Q: What surface of the target does this antibody cover?
A: The target is a YebC/PmpR family DNA-binding transcriptional regulator from Gammaproteobacteria, and the binder is an antibody Fv with a heavy chain (H:) and a light chain (L:). No assay backs any of this: the structures are computed, and so is every effect on binding. Numbers run sequentially along each chain shown, not in an antibody numbering scheme.

Target sequence: NLGTDGSVAYMFEHKGQISFAPGVDEEALMDAALEAGADDVVVNDDGSIDVFTTFADFISVNEALAAAGFKGDEAEVTMIPSTTATLDLET
Starting design: VH: QVQLVESGPGRVKPSQTLSLTCTVSGDSISGLRQRWNWIRQPAGKELEWIGRITSRGGTIYNPSLKSRVTISVDRSKNEFSLTLNSVTAADTAVYFCGRRDAGDSIAYWGQGTLVTVSS VL: AIQMTQSPSTLSASVGDRVTITCRASQDIYFVLAWYQQKPGKAPKLLIYDADKLQSGVPTRFSGSGSGTEFTLTISSLQPDDFASYYCQQLLGTATFGRGTKVEIK

The covered patch is mostly helical, with Leu34, Glu35 and Ala36 on one stretch and Phe55, Ala56, Asp57, Ile59 and Ser60 on another. His14, Gly37, Asp39 and Thr54 complete it. It therefore mixes greasy side chains with acidic ones. In the starting model, the heavy chain brings arginines to the acids: H:Arg33 pairs with Asp39, while H:Arg35 and H:Arg100 pair with Asp57. H:Gly58 forms a backbone-to-backbone hydrogen bond with Glu35. The light chain covers Phe55 and Ala56 with L:Tyr30, L:Phe31, L:Val32 and L:Leu92, and L:Gly93 bonds backbone to backbone with Ala56. Each candidate below is compared with the reference, meaning the best design up to that point.

Q: What happens with H:Gly57His + L:Leu92Ile, in the second heavy loop and the third light loop?
A: The pair is predicted to weaken binding, so the starting design stays the reference. H:His57 only grazes Glu35, as the glycine did. L:Leu92 lies against Ala56, whereas L:Ile92 leans on Phe55 instead. Elsewhere H:Arg33 loses its salt bridge with Asp39 and H:Thr54 its hydrogen bond to the backbone of Glu35; new arginine pairings with Asp39 and Asp57 appear. The likely cost is this disturbed polar network, though neither mutation can be blamed alone.

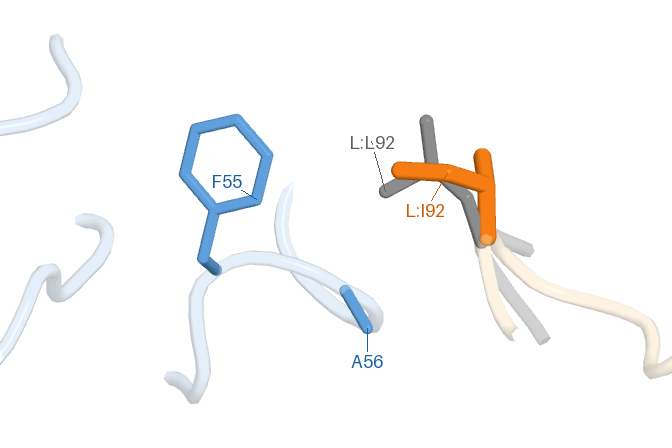
Close-up of L:Leu92Ile, with the old side chain in gray, the new one in orange and the target's Phe55 and Ala56 in blue. Only one of the repeated predictions is pictured each time, with dashes for its possible hydrogen bonds; some don't hold up in repeat predictions, and the text doesn't count them.

Q: And H:Ile60Leu + H:Ser105Gly, in the second and third heavy loops?
A: This candidate is more likely to bind, by the model, and becomes the new reference. H:Ile60 only brushes the target's Ser60, while H:Leu60 rests firmly against it. Position 105 has no lasting contact with either residue. H:Leu32 also gains contact with Leu34, and H:Arg100 loses its salt bridge with Asp57. The better fit of leucine may help, but the effect of H:Ser105Gly is not separated out.

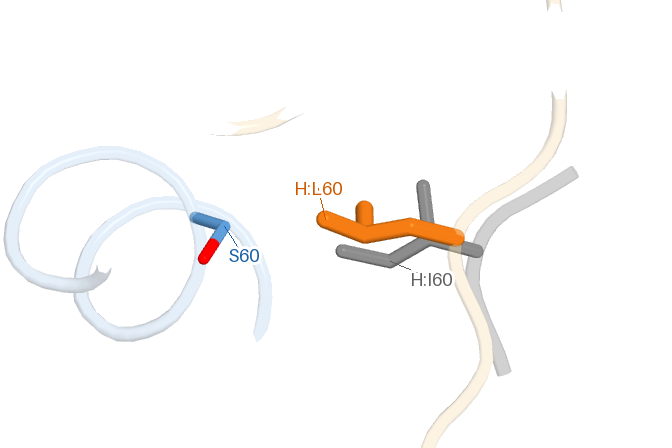
Close-up of H:Ile60Leu beside the target's Ser60.

Q: What do H:Thr54Ser + H:Gly58Arg + H:Asp104Thr do, two in the second heavy loop and one in the third?
A: Predicted affinity falls by a large margin, and the reference is unchanged. In the reference, H:Thr54 bonds to the backbone of Glu35, H:Gly58 makes its backbone-to-backbone bond with the same residue, and H:Asp104 just reaches Ala56. The model cannot place the variant reliably, so no new contacts can be read. One plausible reason is that a long, charged arginine crowds the spot where glycine sits close to the target, but three mutations came together.

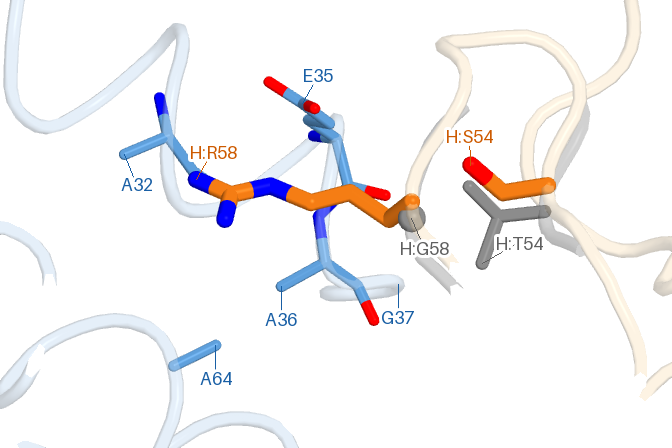
Close-up of H:Gly58Arg and H:Thr54Ser, the variant laid onto the earlier design's pose, near the target's Glu35, Ala36 and Gly37.

Q: How does H:Arg56His + H:Gly58His fare, both in the second heavy loop?
A: It underperforms in silico by a wide margin and is not carried forward. H:Arg56 lies along Leu34 and Glu35 in the reference, next to the backbone bond of H:Gly58. Again the variant has no trustworthy placement. Histidine's bulk at 58 could be the obstacle, yet the two mutations are not told apart here.

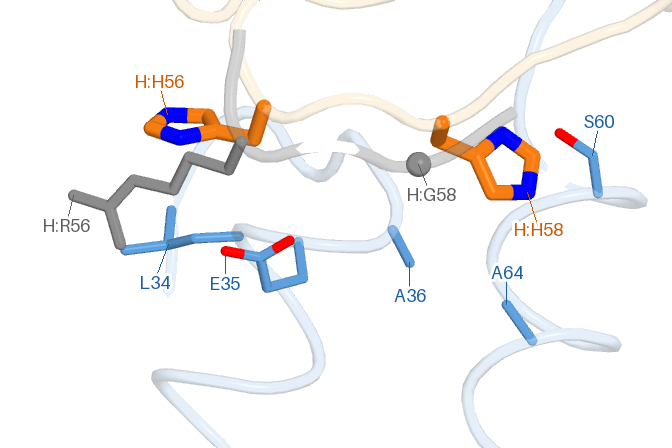
Close-up of H:Arg56His and H:Gly58His near the target's Leu34, Glu35 and Ala36.

Q: What follows from H:Leu32Ile + H:Gln34Leu + L:Leu91Tyr, in the first heavy loop and the third light loop?
A: The trio is predicted to strengthen binding and becomes the reference. H:Ile32 keeps the contact with Leu34 that H:Leu32 had, and position 34 touches nothing on the target before or after. L:Leu91 only skims Ala56, whereas L:Tyr91 settles against it. L:Leu92 also reaches Ile59, and the H:Arg100 salt bridge with Asp57 returns, while H:Arg33 loses its packing against Asp39. Tyrosine's larger ring may cover more of the greasy patch, though credit cannot be assigned within the trio.

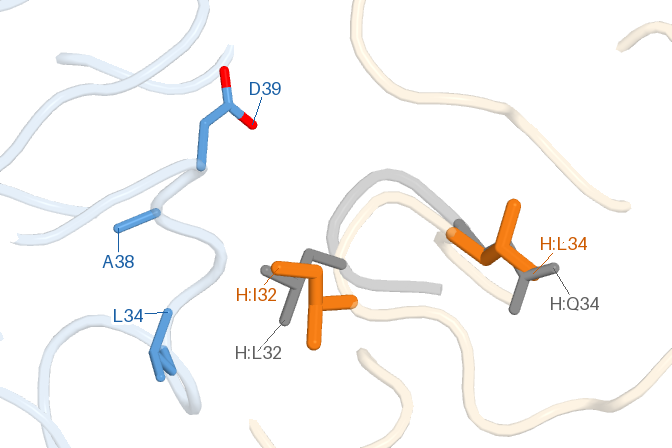
Close-up of H:Leu32Ile and H:Gln34Leu near the target's Leu34, Ala38 and Asp39.

Q: Can H:Arg56Phe, alone in the second heavy loop, replace a charge with a ring?
A: Predicted affinity is about level, so the reference stays. H:Arg56 spans Leu34 and Glu35; H:Phe56 keeps only the contact with Glu35. Since nothing else changes, the positive charge seems dispensable here, perhaps because either large side chain can cover the surface.

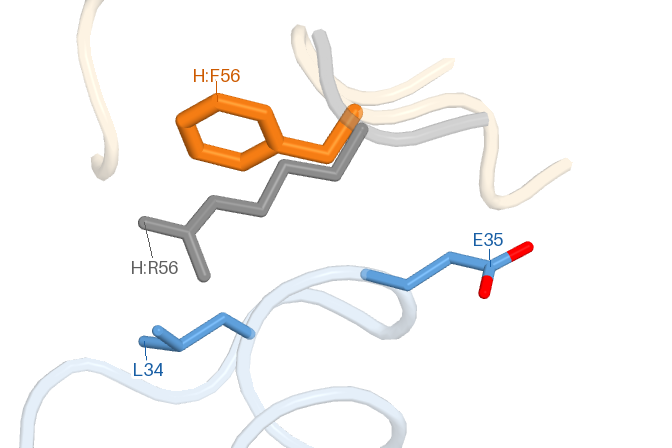
Close-up of H:Arg56Phe beside the target's Leu34 and Glu35.

Q: What is the effect of H:Gly58Ser + H:Gly103Gln + L:Leu92Arg, spread over the second and third heavy loops and the third light loop?
A: The candidate is much less likely to bind, by the model, and is dropped. It does gain contacts: H:Gln103 bonds to the backbone of Phe55 and Ala56, and H:Ser58 to that of Ala36. But the backbone bond between H:Gly58 and Glu35 is gone, as is the H:Thr54 bond to the same residue. L:Leu92 touches Phe55, Ala56 and Ile59, while L:Arg92 keeps only Ile59. A charged side chain probably suits this nonpolar pocket poorly, although the three mutations are not separated.

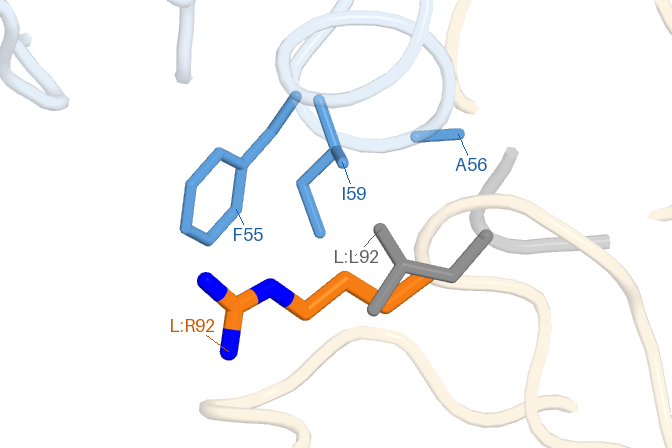
Close-up of L:Leu92Arg near the target's Phe55, Ala56 and Ile59.

Q: What about H:Arg52Lys + L:Phe31Leu, in the second heavy loop and the first light loop?
A: The pair is predicted to weaken binding, and the reference holds. H:Arg52 bonds to the backbone of Ala36; H:Lys52 swaps that for a salt bridge with Asp57. L:Phe31 lies against His14 and Phe55, but L:Leu31 has no lasting contact. Losing an aromatic ring beside two aromatic target residues may outweigh the new charge pair, though the test is a joint one.

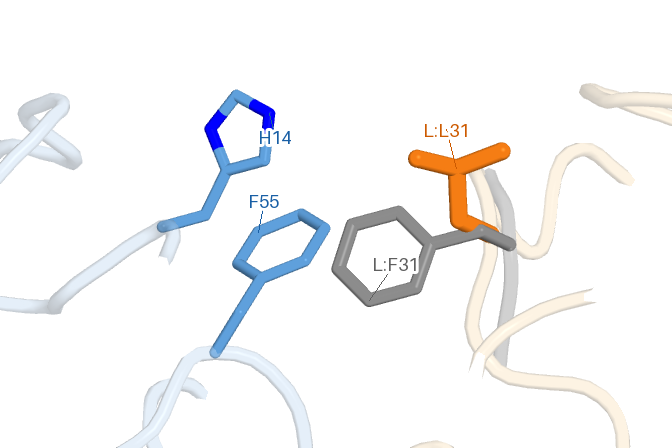
Close-up of L:Phe31Leu near the target's His14 and Phe55.

Q: How do H:Arg35Ser + H:Gly58Asn + L:Tyr91Leu behave, in the first and second heavy loops and the third light loop?
A: Predicted affinity drops sharply, and nothing is carried forward. The reference relies on H:Arg35 for a salt bridge with Asp57 and a bond to the backbone of Gly37, on H:Gly58 for its link to Glu35, and on L:Tyr91 for cover over Ala56. The variant's placement is too uncertain to read. Serine is too short and uncharged to replace the arginine, a likely but unisolated cause.

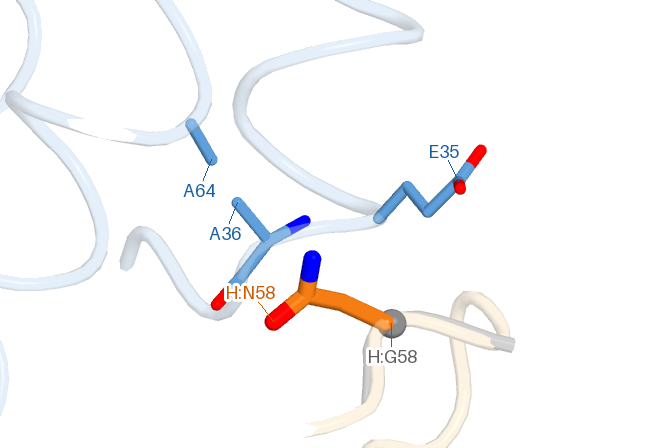
Close-up of H:Gly58Asn, the variant laid onto the earlier design's pose, near the target's Glu35 and Ala36.

Q: What does H:Arg100Gln do on its own, in the third heavy loop?
A: This candidate outperforms the reference in silico and replaces it. H:Arg100 holds a salt bridge with Asp57, and H:Gln100 makes no lasting contact at all. The contacts do not explain the gain. They do suggest that this particular charge pair is not needed, perhaps because H:Arg35 already pairs with Asp57.

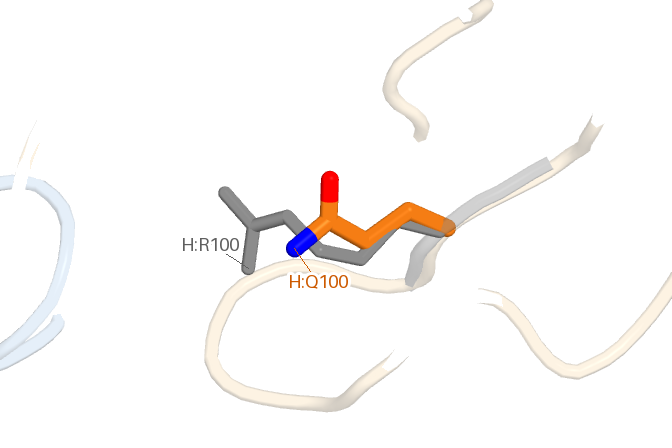
Close-up of H:Arg100Gln, the old binder laid onto the new pose, with no target residue close enough to be drawn.

Q: What becomes of L:Tyr30Arg + L:Val32Tyr + L:Leu92Gly, in the first and third light loops?
A: The trio is predicted to weaken binding severely, so the reference remains. L:Tyr30 rests on Phe55, while L:Val32 and L:Leu92 both cover Phe55 and Ala56. With the mutations, the model finds no dependable arrangement. Trading greasy cover for a charge and a bare glycine plausibly hurts, but the share of each mutation is unknown.

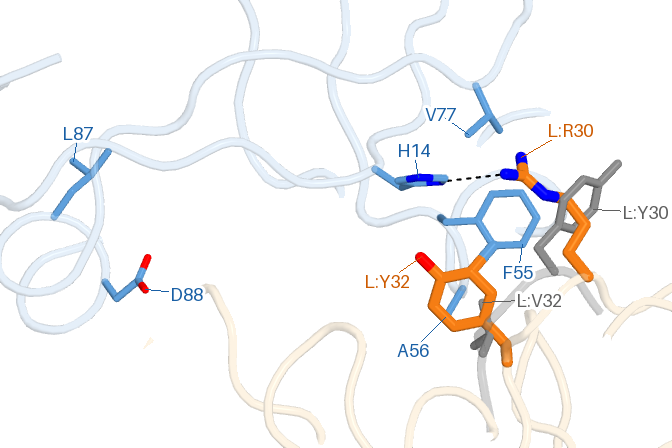
Close-up of L:Tyr30Arg and L:Val32Tyr near the target's His14, Phe55 and Ala56.

Q: Do L:Lys53Ile + L:Ala95Ser matter, in the second and third light loops?
A: Hardly: predicted affinity is essentially unchanged, and the reference stays. Neither position has a lasting target contact before or after, which fits the flat result.

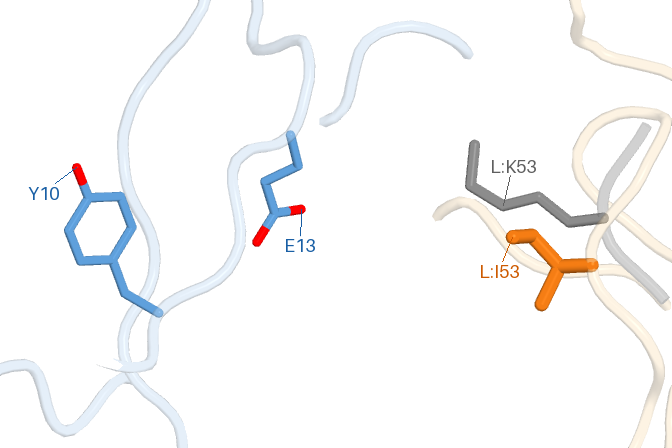
Close-up of L:Lys53Ile, with the target's Tyr10 and Glu13 drawn.

Q: What is the result of H:Gly58Ser + H:Leu60Phe + L:Tyr30Phe, in the second heavy loop and the first light loop?
A: It falls far short of the reference in predicted binding and is set aside. H:Phe60 still rests on Ser60, and L:Phe30 still rests on Phe55. H:Ser58, however, touches Glu35 without the backbone bond that H:Gly58 makes, and L:Leu92 loses Ala56. The missing backbone bond is the likeliest cost, though not a proven one.

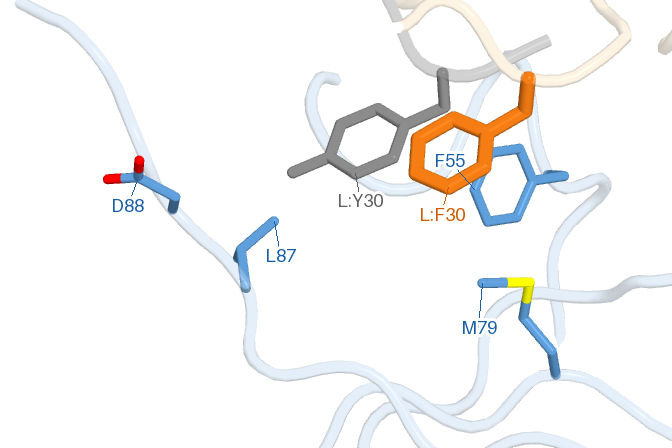
Close-up of L:Tyr30Phe near the target's Phe55, Met79, Leu87 and Asp88.

Q: And H:Ile32Gly + L:Tyr91Asp, in the first heavy loop and the third light loop?
A: The pair is less likely to bind, by the model, and the reference is kept. H:Ile32 just reaches Leu34, and H:Gly32 reaches nothing. L:Tyr91 covers Ala56, while L:Asp91 scarcely meets it, and L:Leu92 lets go of Ala56 too. A small, charged side chain is probably a poor cover for alanine, but both mutations may contribute.

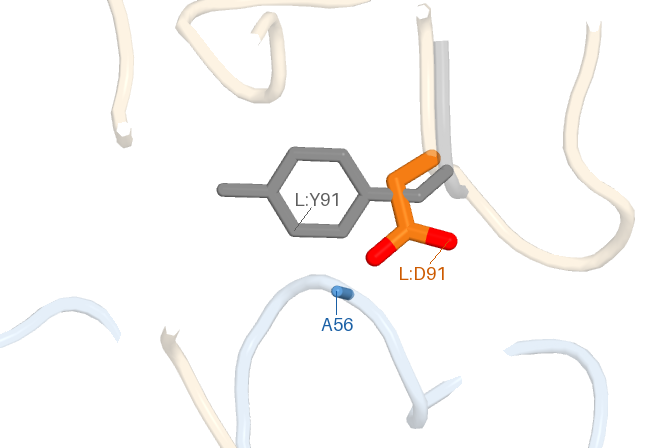
Close-up of L:Tyr91Asp beside the target's Ala56.

Q: What does H:Gly58Pro do by itself in the second heavy loop?
A: Predicted affinity collapses, and the reference stands. H:Gly58 joins its backbone to that of Glu35; with proline the model settles on no reliable pose. Proline lacks the backbone N–H of other residues and is rigid, so it may be unable to keep that bond. Here the loss belongs to this one mutation.

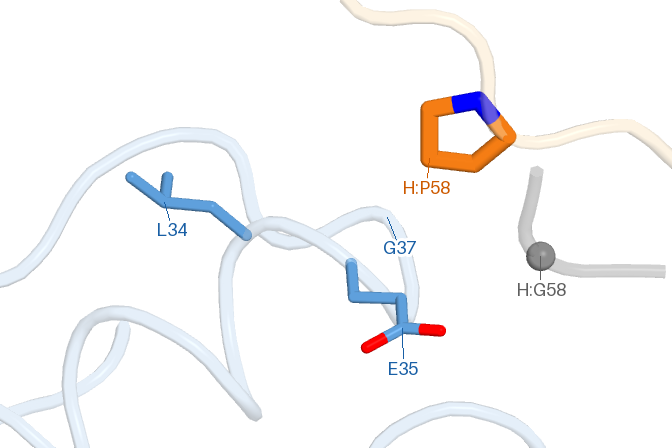
Close-up of H:Gly58Pro near the target's Leu34, Glu35 and Gly37.

Q: What if H:Arg35Ile is made alone, in the first heavy loop?
A: It is predicted to weaken binding greatly, and the reference is retained. H:Arg35 pairs with Asp57, lies against Gly37 and bonds to its backbone. H:Ile35 merely grazes Asp57. An uncharged side chain cannot form the salt bridge, which probably explains much of the loss.

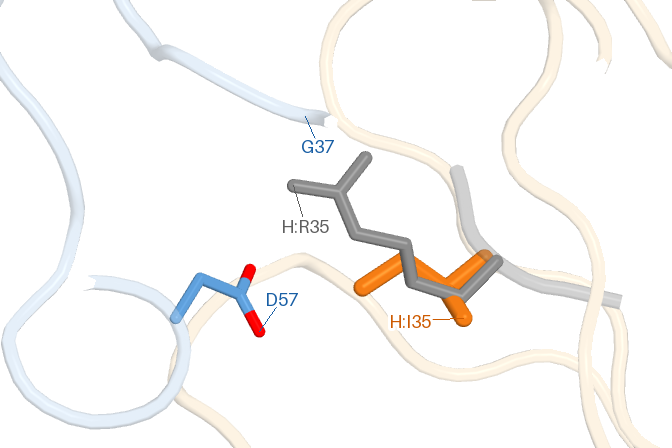
Close-up of H:Arg35Ile beside the target's Gly37 and Asp57.

Q: Finally, how does H:Arg33Tyr + H:Arg35Ser perform, both in the first heavy loop?
A: It underperforms in silico by a large margin, leaving the reference in place. H:Arg33 has a salt bridge with Asp39; H:Tyr33 lies against Lys15 and Asp39 instead. H:Ser35 keeps none of the contacts of H:Arg35. The binder shifts on the target, and H:Thr54, H:Arg56 and H:Gly58 all lose their hold on Glu35, while H:Arg52 gains a salt bridge with Asp57. Losing the H:Arg35 anchor may let the binder slide, though H:Arg33Tyr could add to it.

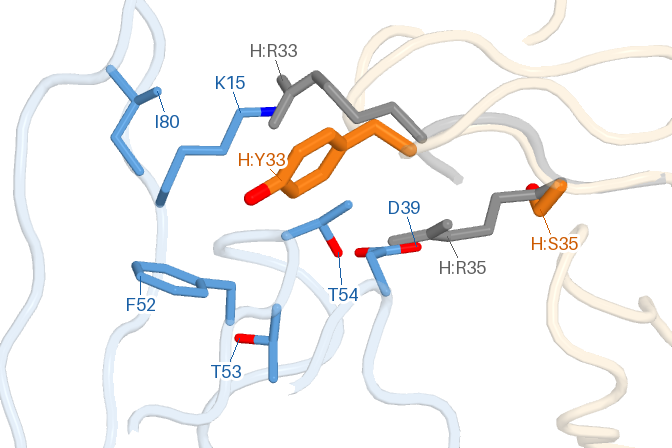
Close-up of H:Arg33Tyr and H:Arg35Ser, the old binder laid onto the new pose, near the target's Lys15, Asp39 and Thr54.

Q: Which design ends up best?
A: The overall best is the candidate that added H:Arg100Gln. It also carries H:Ile60Leu, H:Ser105Gly, H:Leu32Ile, H:Gln34Leu and L:Leu91Tyr, and is predicted to bind far better than the starting design.

Final design: VH: QVQLVESGPGRVKPSQTLSLTCTVSGDSISGIRLRWNWIRQPAGKELEWIGRITSRGGTLYNPSLKSRVTISVDRSKNEFSLTLNSVTAADTAVYFCGRQDAGDGIAYWGQGTLVTVSS VL: AIQMTQSPSTLSASVGDRVTITCRASQDIYFVLAWYQQKPGKAPKLLIYDADKLQSGVPTRFSGSGSGTEFTLTISSLQPDDFASYYCQQYLGTATFGRGTKVEIK

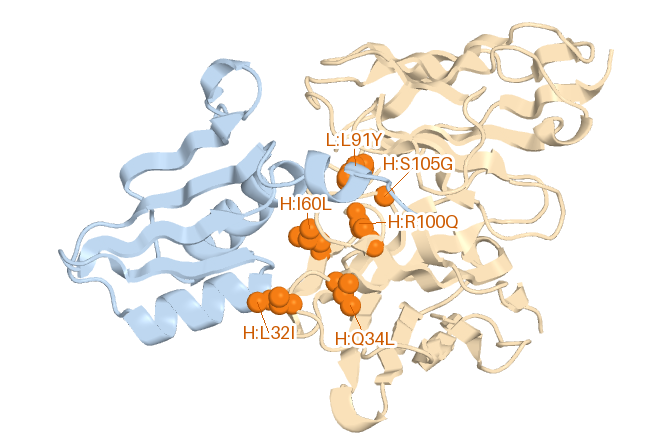
The whole final complex, target in pale blue and binder in pale orange, with the side chains that differ from the start as orange spheres.

Q: What does this target want from a binder?
A: The predictions favor a heavy chain anchored at two positions. H:35 should stay arginine, to pair with Asp57 and bond to the backbone of Gly37; isoleucine alone is costly there. H:58 should stay glycine, for its backbone bond with Glu35: proline alone is costly, and every combination that changes this glycine does badly. H:Arg33 pairs with Asp39 and is worth keeping, though its replacement was only modelled together with the loss of H:Arg35.

Around these anchors there is more freedom. H:56 seems to accept a large side chain, charged or aromatic. Leucine at H:60 sits well against Ser60, and H:100 does better without its arginine, so an extra salt bridge is no guarantee of a better prediction.

The light chain should offer greasy and aromatic cover to Phe55 and Ala56: tyrosine at L:30 and L:91, phenylalanine at L:31, valine at L:32 and leucine at L:92. Charged or much smaller replacements there appear in weaker candidates, but always alongside other mutations, so the advice for each of these positions is tentative. Above all, the predictions warn against trading the H:Arg35 or H:Gly58 anchors for new contacts elsewhere.